The surface our binder covers is mostly helical, mixes hydrophobic side chains with charged ones, and runs out to the acidic end of the chain. It belongs to small ribosomal subunit protein bS20, from the Terrabacteria group.

Here is the target: MPQRAHMEKHLRQTRKRTLRNRTRRRDMKEAVRAVVEAAQAGNADAVKGALPQAQQAIDKAARHGIIHPNTAGRRKSRLVARVRRMLEQE

And here is the starting binder, a nanobody: QVQLVESGGGLVQAGGSLRLSCAASGFTISTRNMHWYRQAPGKEREWVAAISGGSGRTHYADSVKGRFTISRDNAKNTVYLQMNSLKPEDTAVYYCNVIEVGPGGEFEHYWGQGTQVTVSS

Here is the predicted structure of the unmutated complex.
Amino acid sequence: MPQRAHMEKHLRQTRKRTLRNRTRRRDMKEAVRAVVEAAQAGNADAVKGALPQAQQAIDKAARHGIIHPNTAGRRKSRLVARVRRMLEQE
Amino acid sequence: QVQLVESGGGLVQAGGSLRLSCAASGFTISTRNMHWYRQAPGKEREWVAAISGGSGRTHYADSVKGRFTISRDNAKNTVYLQMNSLKPEDTAVYYCNVIEVGPGGEFEHYWGQGTQVTVSS
């Protein structure tokens, strides 16, 4: 029954990975939302606290394959550009 | 070099009014979001109000809405905070601030020296 044991182990590992990936994706989305909401309110101190967390979450998502590595830099750059426009720095 | 200089603070009785000024140099205030912050004794600094650079849209902390008004005079490169219906809990050092967010998301704060507001009962 070695083939059956390999299959069951694979399914357990896939379920664990799926749950971690969902959490990482949710963390990224929530962190980005926090930045955007703070910027919309004109609350620069809240943006200062939230922006590094969002950049870290984007990088973490890329490291774990949640988003393609080529998009991580673009997403961070677009987020900063959006924040700068909302704070009227351009 | 960016410089912010606050003035207009003082001692006032509860229910009174004061107008604070923040004279800016080294940049044009209409190109930046400008802020007022305050720090009461023994407390962390808190945000009070903001005025958007281009649009001039204003935002306020809940504790001051309806009592404080932020405004600006672009010709004088000066931001104002009109404070009405003052309460003892408004007692604090008031700071003018501008924040730069760089292309990489780096933050740089420029602060004035602060001006003391004391509200007696």

All the structures and outcomes that follow are computed, and none is measured. Residues are numbered sequentially along each chain, without an antibody scheme.

At the outset, the binder's CDR3 loop lays Phe107 against target Val47, Lys48 and Leu51, while Val101 reaches target Arg84 and Gln89. CDR2 hydrogen-bonds to target Glu88, and framework Tyr37 to target Asp45. Each trial mutates the best design so far, the current lead, and is compared with it.

The first trial puts threonine in place of Gly104, a CDR3 residue that grazes target Gln55 and Val80. Carrying this mutation, the binder is predicted to bind better than the starting design. Thr104 makes a backbone hydrogen bond to target Gln55, perhaps because a less flexible residue steadies the loop there. We keep it.

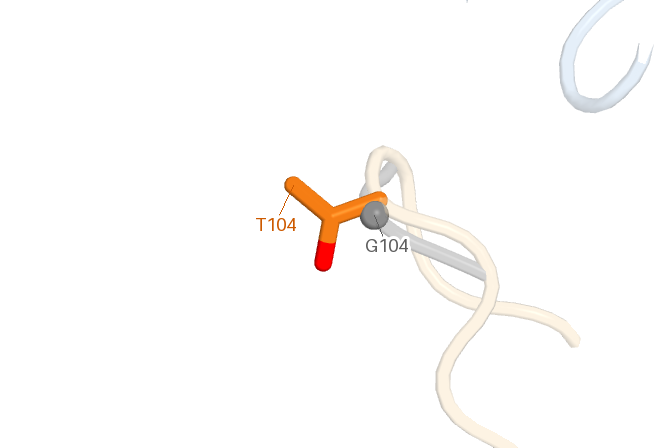
Threonine in place of Gly104, with the old side chain gray and the new one orange; target residues are blue in close-ups, though none is near enough to draw here. Throughout, dashed lines are the polar contacts of just the one model drawn; the text counts only contacts that most of the models share.

The second trial puts isoleucine in place of Val101 and serine in place of Pro103, both in CDR3. The valine rests on target Arg84, with backbone hydrogen bonds to it and Gln89; the proline skims target Val80 and Arg84. Predicted binding is greatly weakened relative to the current lead. No reliable pose emerges. Extra bulk or a looser loop could be responsible, but we cannot separate them.

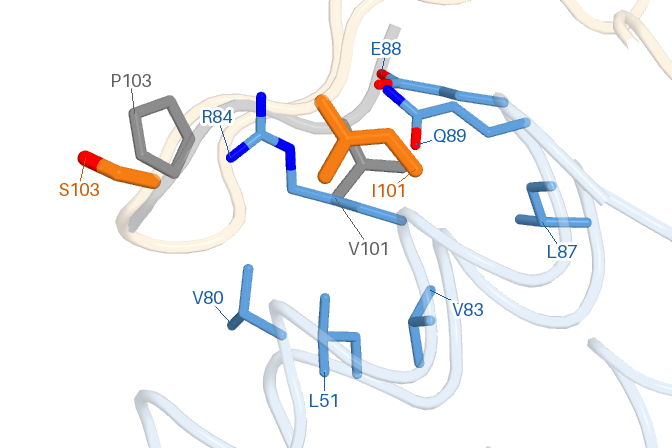
Isoleucine in place of Val101 and serine in place of Pro103, with target residues including Val80, Arg84 and Gln89.

Next comes arginine in place of Glu100, a CDR3 residue in only faint contact with target Gln89. This variant is expected to associate much less readily than the current lead. It cannot be placed with confidence, so contacts do not explain the cost of reversing this charge.

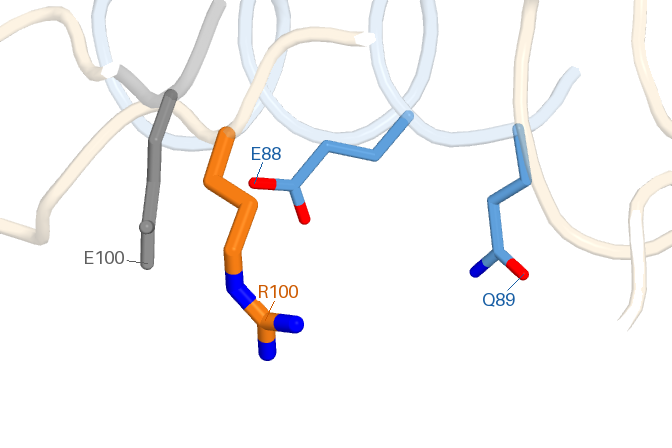
Arginine in place of Glu100, with target Glu88 and Gln89.

The fourth trial has phenylalanine in place of His109, in CDR3, where the histidine lies against target Lys48. Applied to this binder, the mutation is predicted to be detrimental. The pose is uncertain; possibly a wholly nonpolar ring fits poorly as the binder now sits. His109 stays.

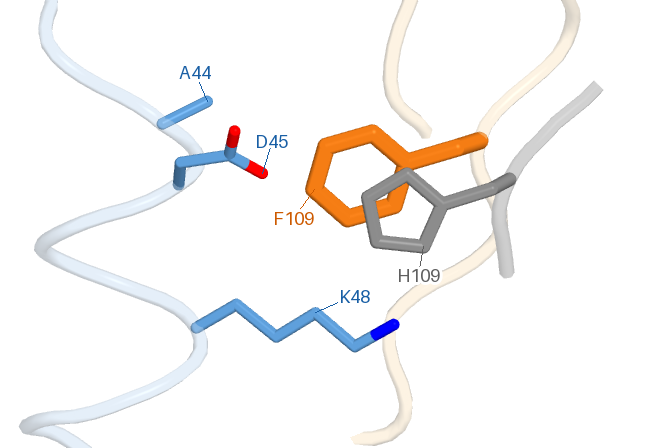
Phenylalanine in place of His109, with target Ala44, Asp45 and Lys48.

The fifth trial pairs lysine in place of Asn33, in CDR1, with leucine in place of Phe107, in CDR3. The asparagine leans on target Leu87, and the phenylalanine on target Val47, Lys48 and Leu51. When the pair is modeled, the complex is stabilized, and both mutations go forward.

The pose shifts. Lys33 forms a backbone-to-backbone hydrogen bond with target Glu88, lies along Gln89 and Glu90, and bonds to the Glu90 backbone. Leu107 nestles among target Ala44, Val47, Lys48 and Leu87. Elsewhere, binder Arg32 gains a salt bridge to target Glu88, and binder Gly53 pairs backbones with target Gln89. In exchange, binder Tyr37 leaves target Asp45, and binder Ser55 loses its bond to Glu88. The likely benefit is a better hold on the end of the target chain, though neither mutation can be credited alone.

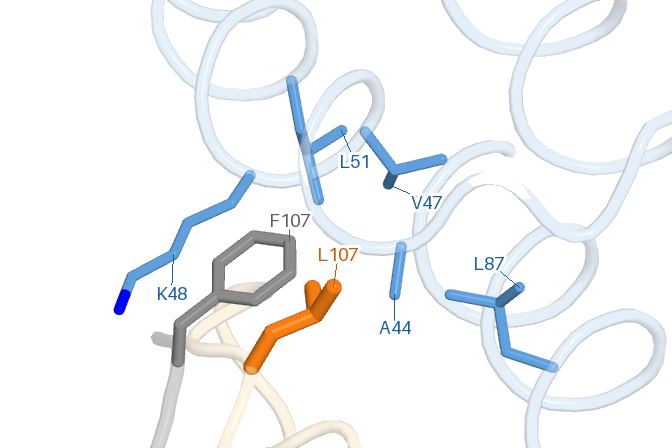
Leucine in place of Phe107, with target Ala44, Val47, Lys48, Leu51 and Leu87.

Now consider proline in place of Gly105, a CDR3 residue that brushes target Leu51, Gln55 and Val80. Toward this target, the prediction is strongly unfavorable. There is no dependable pose to inspect, but proline restricts the backbone and removes its amide hydrogen, and this loop may need a shape that glycine allows.

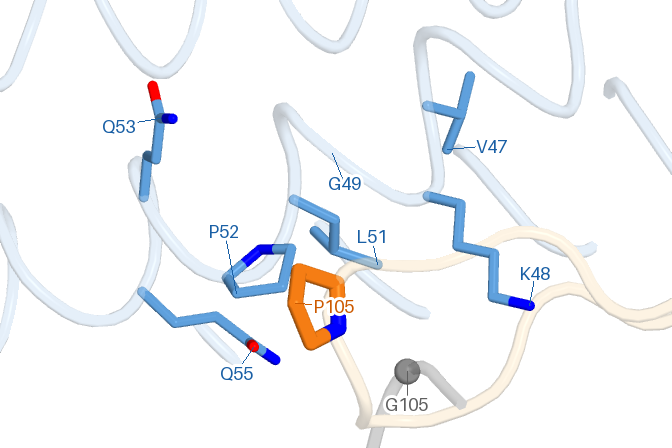
Proline in place of Gly105, laid onto the earlier design's pose, with target residues including Leu51, Pro52 and Gln55.

The seventh trial changes CDR1, with glutamate in place of Thr31 and glycine in place of Lys33. The threonine hardly meets target Glu88 and Gln89, while the lysine runs along Glu88 to Glu90. With these mutations, the binder is predicted to bind far worse than the current lead. No trustworthy pose results. Losing the lysine and adding an acid beside an acidic stretch are both plausible causes.

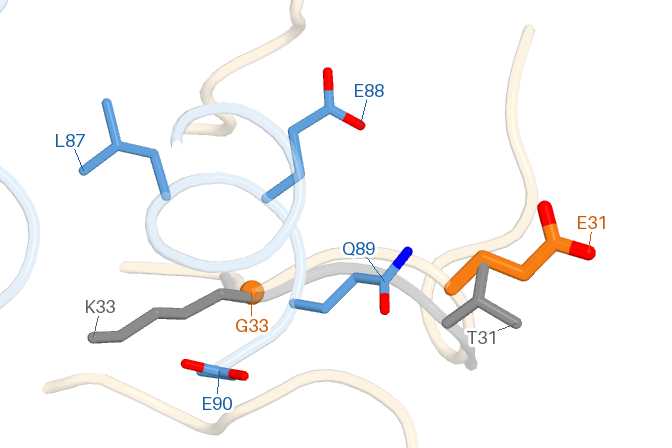
Glutamate in place of Thr31 and glycine in place of Lys33, laid onto the earlier design's pose, with target Leu87 through Glu90.

The eighth trial combines glycine in place of Lys33 with aspartate in place of Thr104. The old residues contact target Glu88 to Glu90 and target Gln55, respectively. Computed binding is sharply weakened, and the pose is again unresolved. Suspicion falls on the glycine, shared with the previous trial, although it is not tested alone.

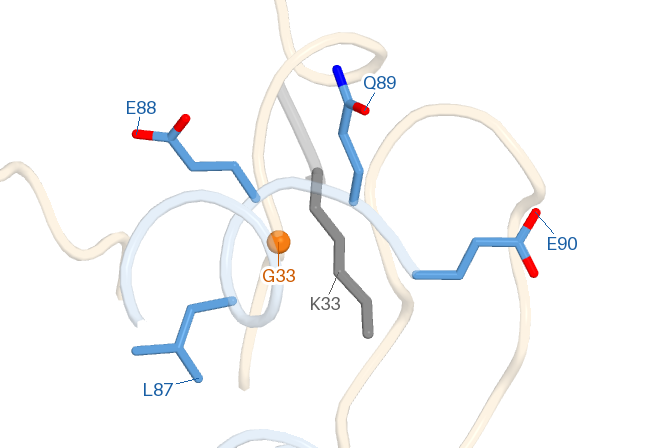
Glycine in place of Lys33, with target Leu87 through Glu90.

Then we have histidine in place of Ile99, in CDR3, where the isoleucine lightly touches target Ala44, Leu87 and Glu88. This variant is expected to associate far less readily than the current lead. Without a credible pose, we can only infer that a polar ring is a poor substitute for an aliphatic side chain here.

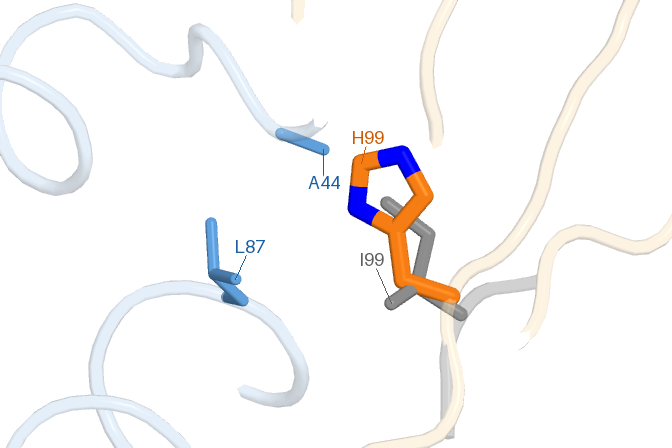
Histidine in place of Ile99, with target Ala44 and Leu87.

The tenth trial returns to phenylalanine in place of His109. In the current lead, that histidine just grazes target Ala44 and Asp45. Applied to this binder, the mutation is predicted to be beneficial, and we keep it. Phe109 sits against target Ala44, Asp45 and Lys48. The same mutation lost ground before the pose shifted, so the new arrangement probably lets the ring cover the alanine and the carbon portions of its charged neighbors.

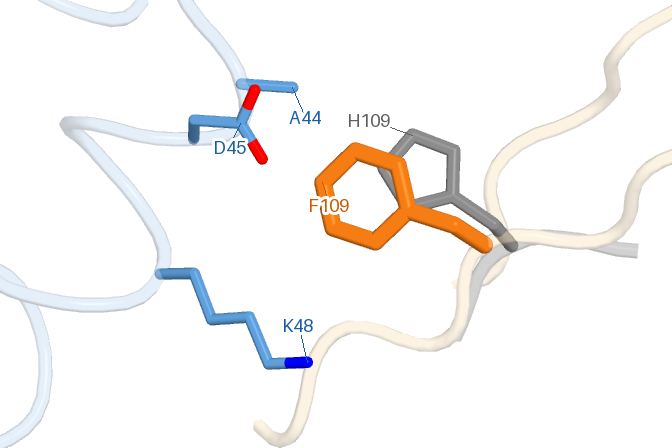
Phenylalanine in place of His109, with target Ala44, Asp45 and Lys48.

The eleventh trial puts glutamine in place of Arg32, the CDR1 residue that lies against target Glu88 and forms a salt bridge with it. When this is modeled, the complex is greatly destabilized. Gln32 scarcely reaches Glu88, and new contacts from binder Lys33 to target Met86 and Glu88 do not compensate. Glutamine is polar but uncharged, which points to the salt bridge as the important loss.

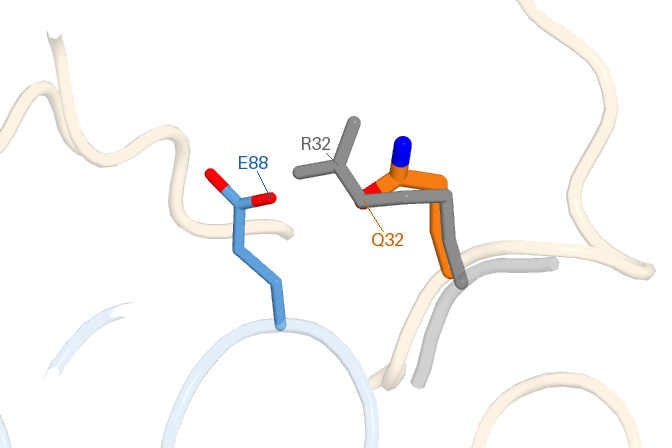
Glutamine in place of Arg32, with target Glu88.

The twelfth trial returns to arginine in place of Glu100, which now skims target Glu88. The prediction is unfavorable relative to the current lead. Arg100 also only skims Glu88, so the contacts offer no explanation. Placing a positive charge near an acid does not guarantee a salt bridge.

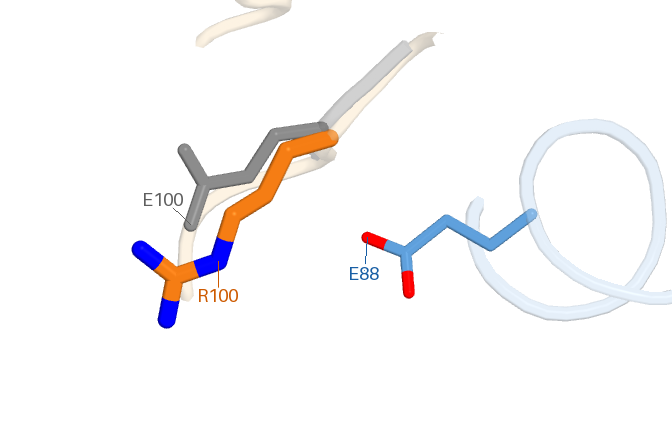
Arginine in place of Glu100, with target Glu88.

Next is aspartate in place of Arg32, the binder's salt-bridge partner for target Glu88. Carrying aspartate, the binder is predicted to bind far worse than the current lead. Asp32 makes little contact with Glu88. Binder Lys33 again picks up target Met86 and Glu88, and binder Tyr37 bonds to the backbone of target Gly42, without making up the difference. Since neutral and acidic replacements both fare badly, the missing arginine is a simpler explanation than repulsion alone.

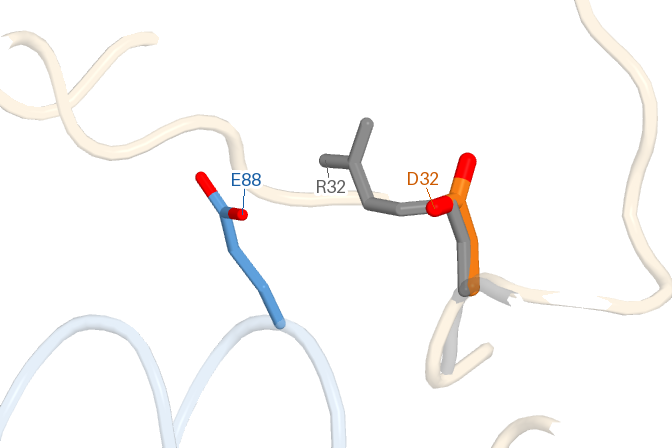
Aspartate in place of Arg32, with target Glu88.

The fourteenth trial has glutamate in place of Thr31 and valine in place of Ile99. The threonine brushes target Glu88 and Gln89, and the isoleucine target Ala44 and Glu88. Predicted binding is essentially unchanged, so the current lead stays. Glu31 remains peripheral, while Val99 settles against Ala44. Position 99 seems to accept a smaller aliphatic residue, and the apparent tolerance of Glu31 adds to our suspicion of the glycine in the seventh trial.

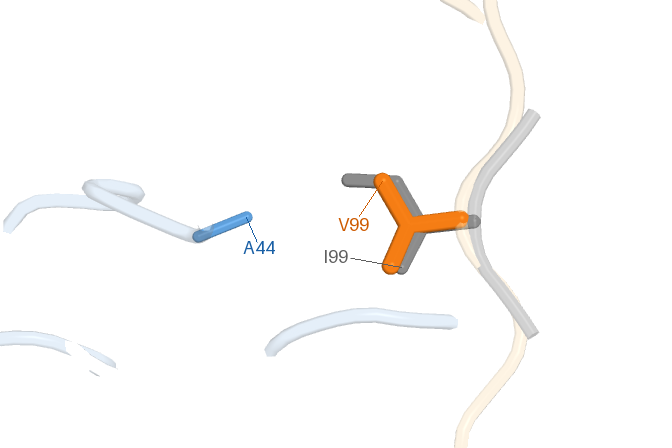
Valine in place of Ile99, with target Ala44.

Now take isoleucine in place of Leu107, which contacts target Ala44, Val47, Lys48 and Leu87. This variant is expected to associate about as readily as the current lead, and leucine stays. Ile107 keeps its packing on Val47 and Lys48, which suggests that covering this part of the helix is enough.

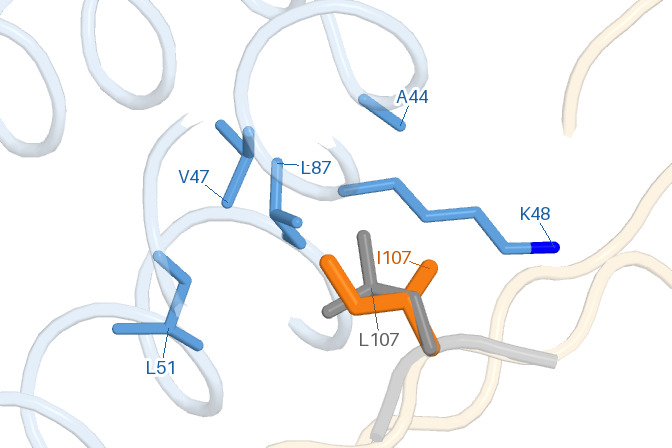
Isoleucine in place of Leu107, with target Ala44, Val47, Lys48, Leu51 and Leu87.

The sixteenth trial combines glutamine in place of Arg32 with threonine in place of Ser52, in CDR2. The arginine pairs with target Glu88, and the serine hydrogen-bonds to the backbone of target Glu90. Together, the mutations are predicted to be highly detrimental. The salt bridge disappears, and Thr52 rests on Glu90 without the hydrogen bond. Gln32 was already very costly alone, so we cannot judge the threonine.

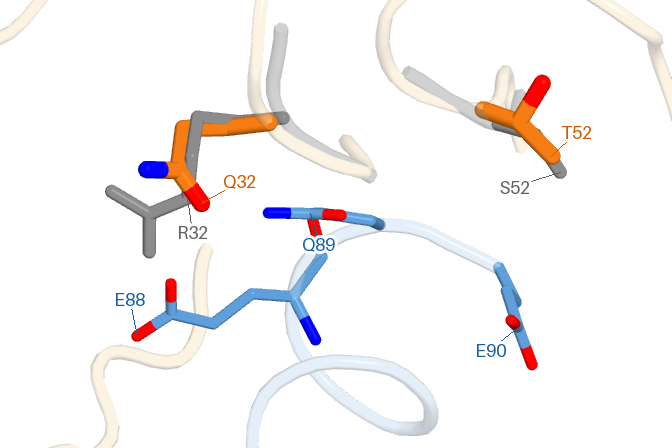
Glutamine in place of Arg32 and threonine in place of Ser52, with target Glu88, Gln89 and Glu90.

The best design is therefore the one from the tenth trial, carrying Lys33, Thr104, Leu107 and Phe109. It is predicted to bind far better than the start, with moderate confidence in the modeled interface.

Here is its sequence: QVQLVESGGGLVQAGGSLRLSCAASGFTISTRKMHWYRQAPGKEREWVAAISGGSGRTHYADSVKGRFTISRDNAKNTVYLQMNSLKPEDTAVYYCNVIEVGPTGELEFYWGQGTQVTVSS

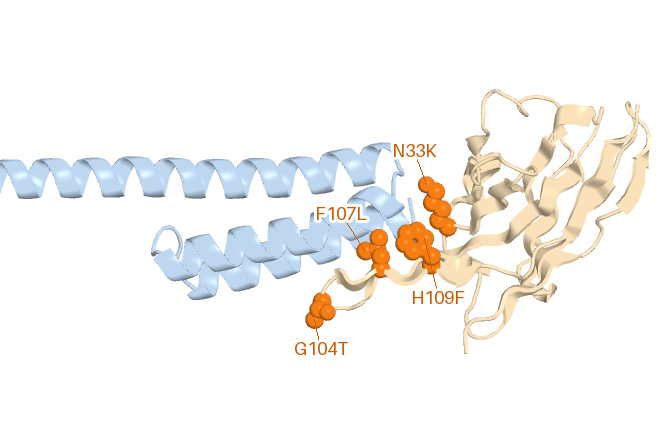
The whole final complex, with the target pale blue, the binder pale orange and the side chains that differ from the start as orange spheres.

So what does this target want? At its acidic end, the predictions favor positive side chains in CDR1: most clearly Arg32, paired with target Glu88, and probably Lys33 beside it. Binder Ser52 and Gly53 add hydrogen bonds to the target's backbone there.

On the helices, they favor hydrophobic cover from CDR3: Val101 against target Val83, Arg84, Leu87 and Glu88, leucine or isoleucine at 107 over target Val47 and Lys48, and, in the shifted pose, phenylalanine at 109. Threonine at 104 supplies a backbone hydrogen bond to target Gln55.

They argue against glutamine or aspartate at binder position 32, histidine at 99, arginine at 100 and proline at 105. Glycine at 33, and isoleucine at 101 with serine at 103, also look risky, though we have seen those only in combinations.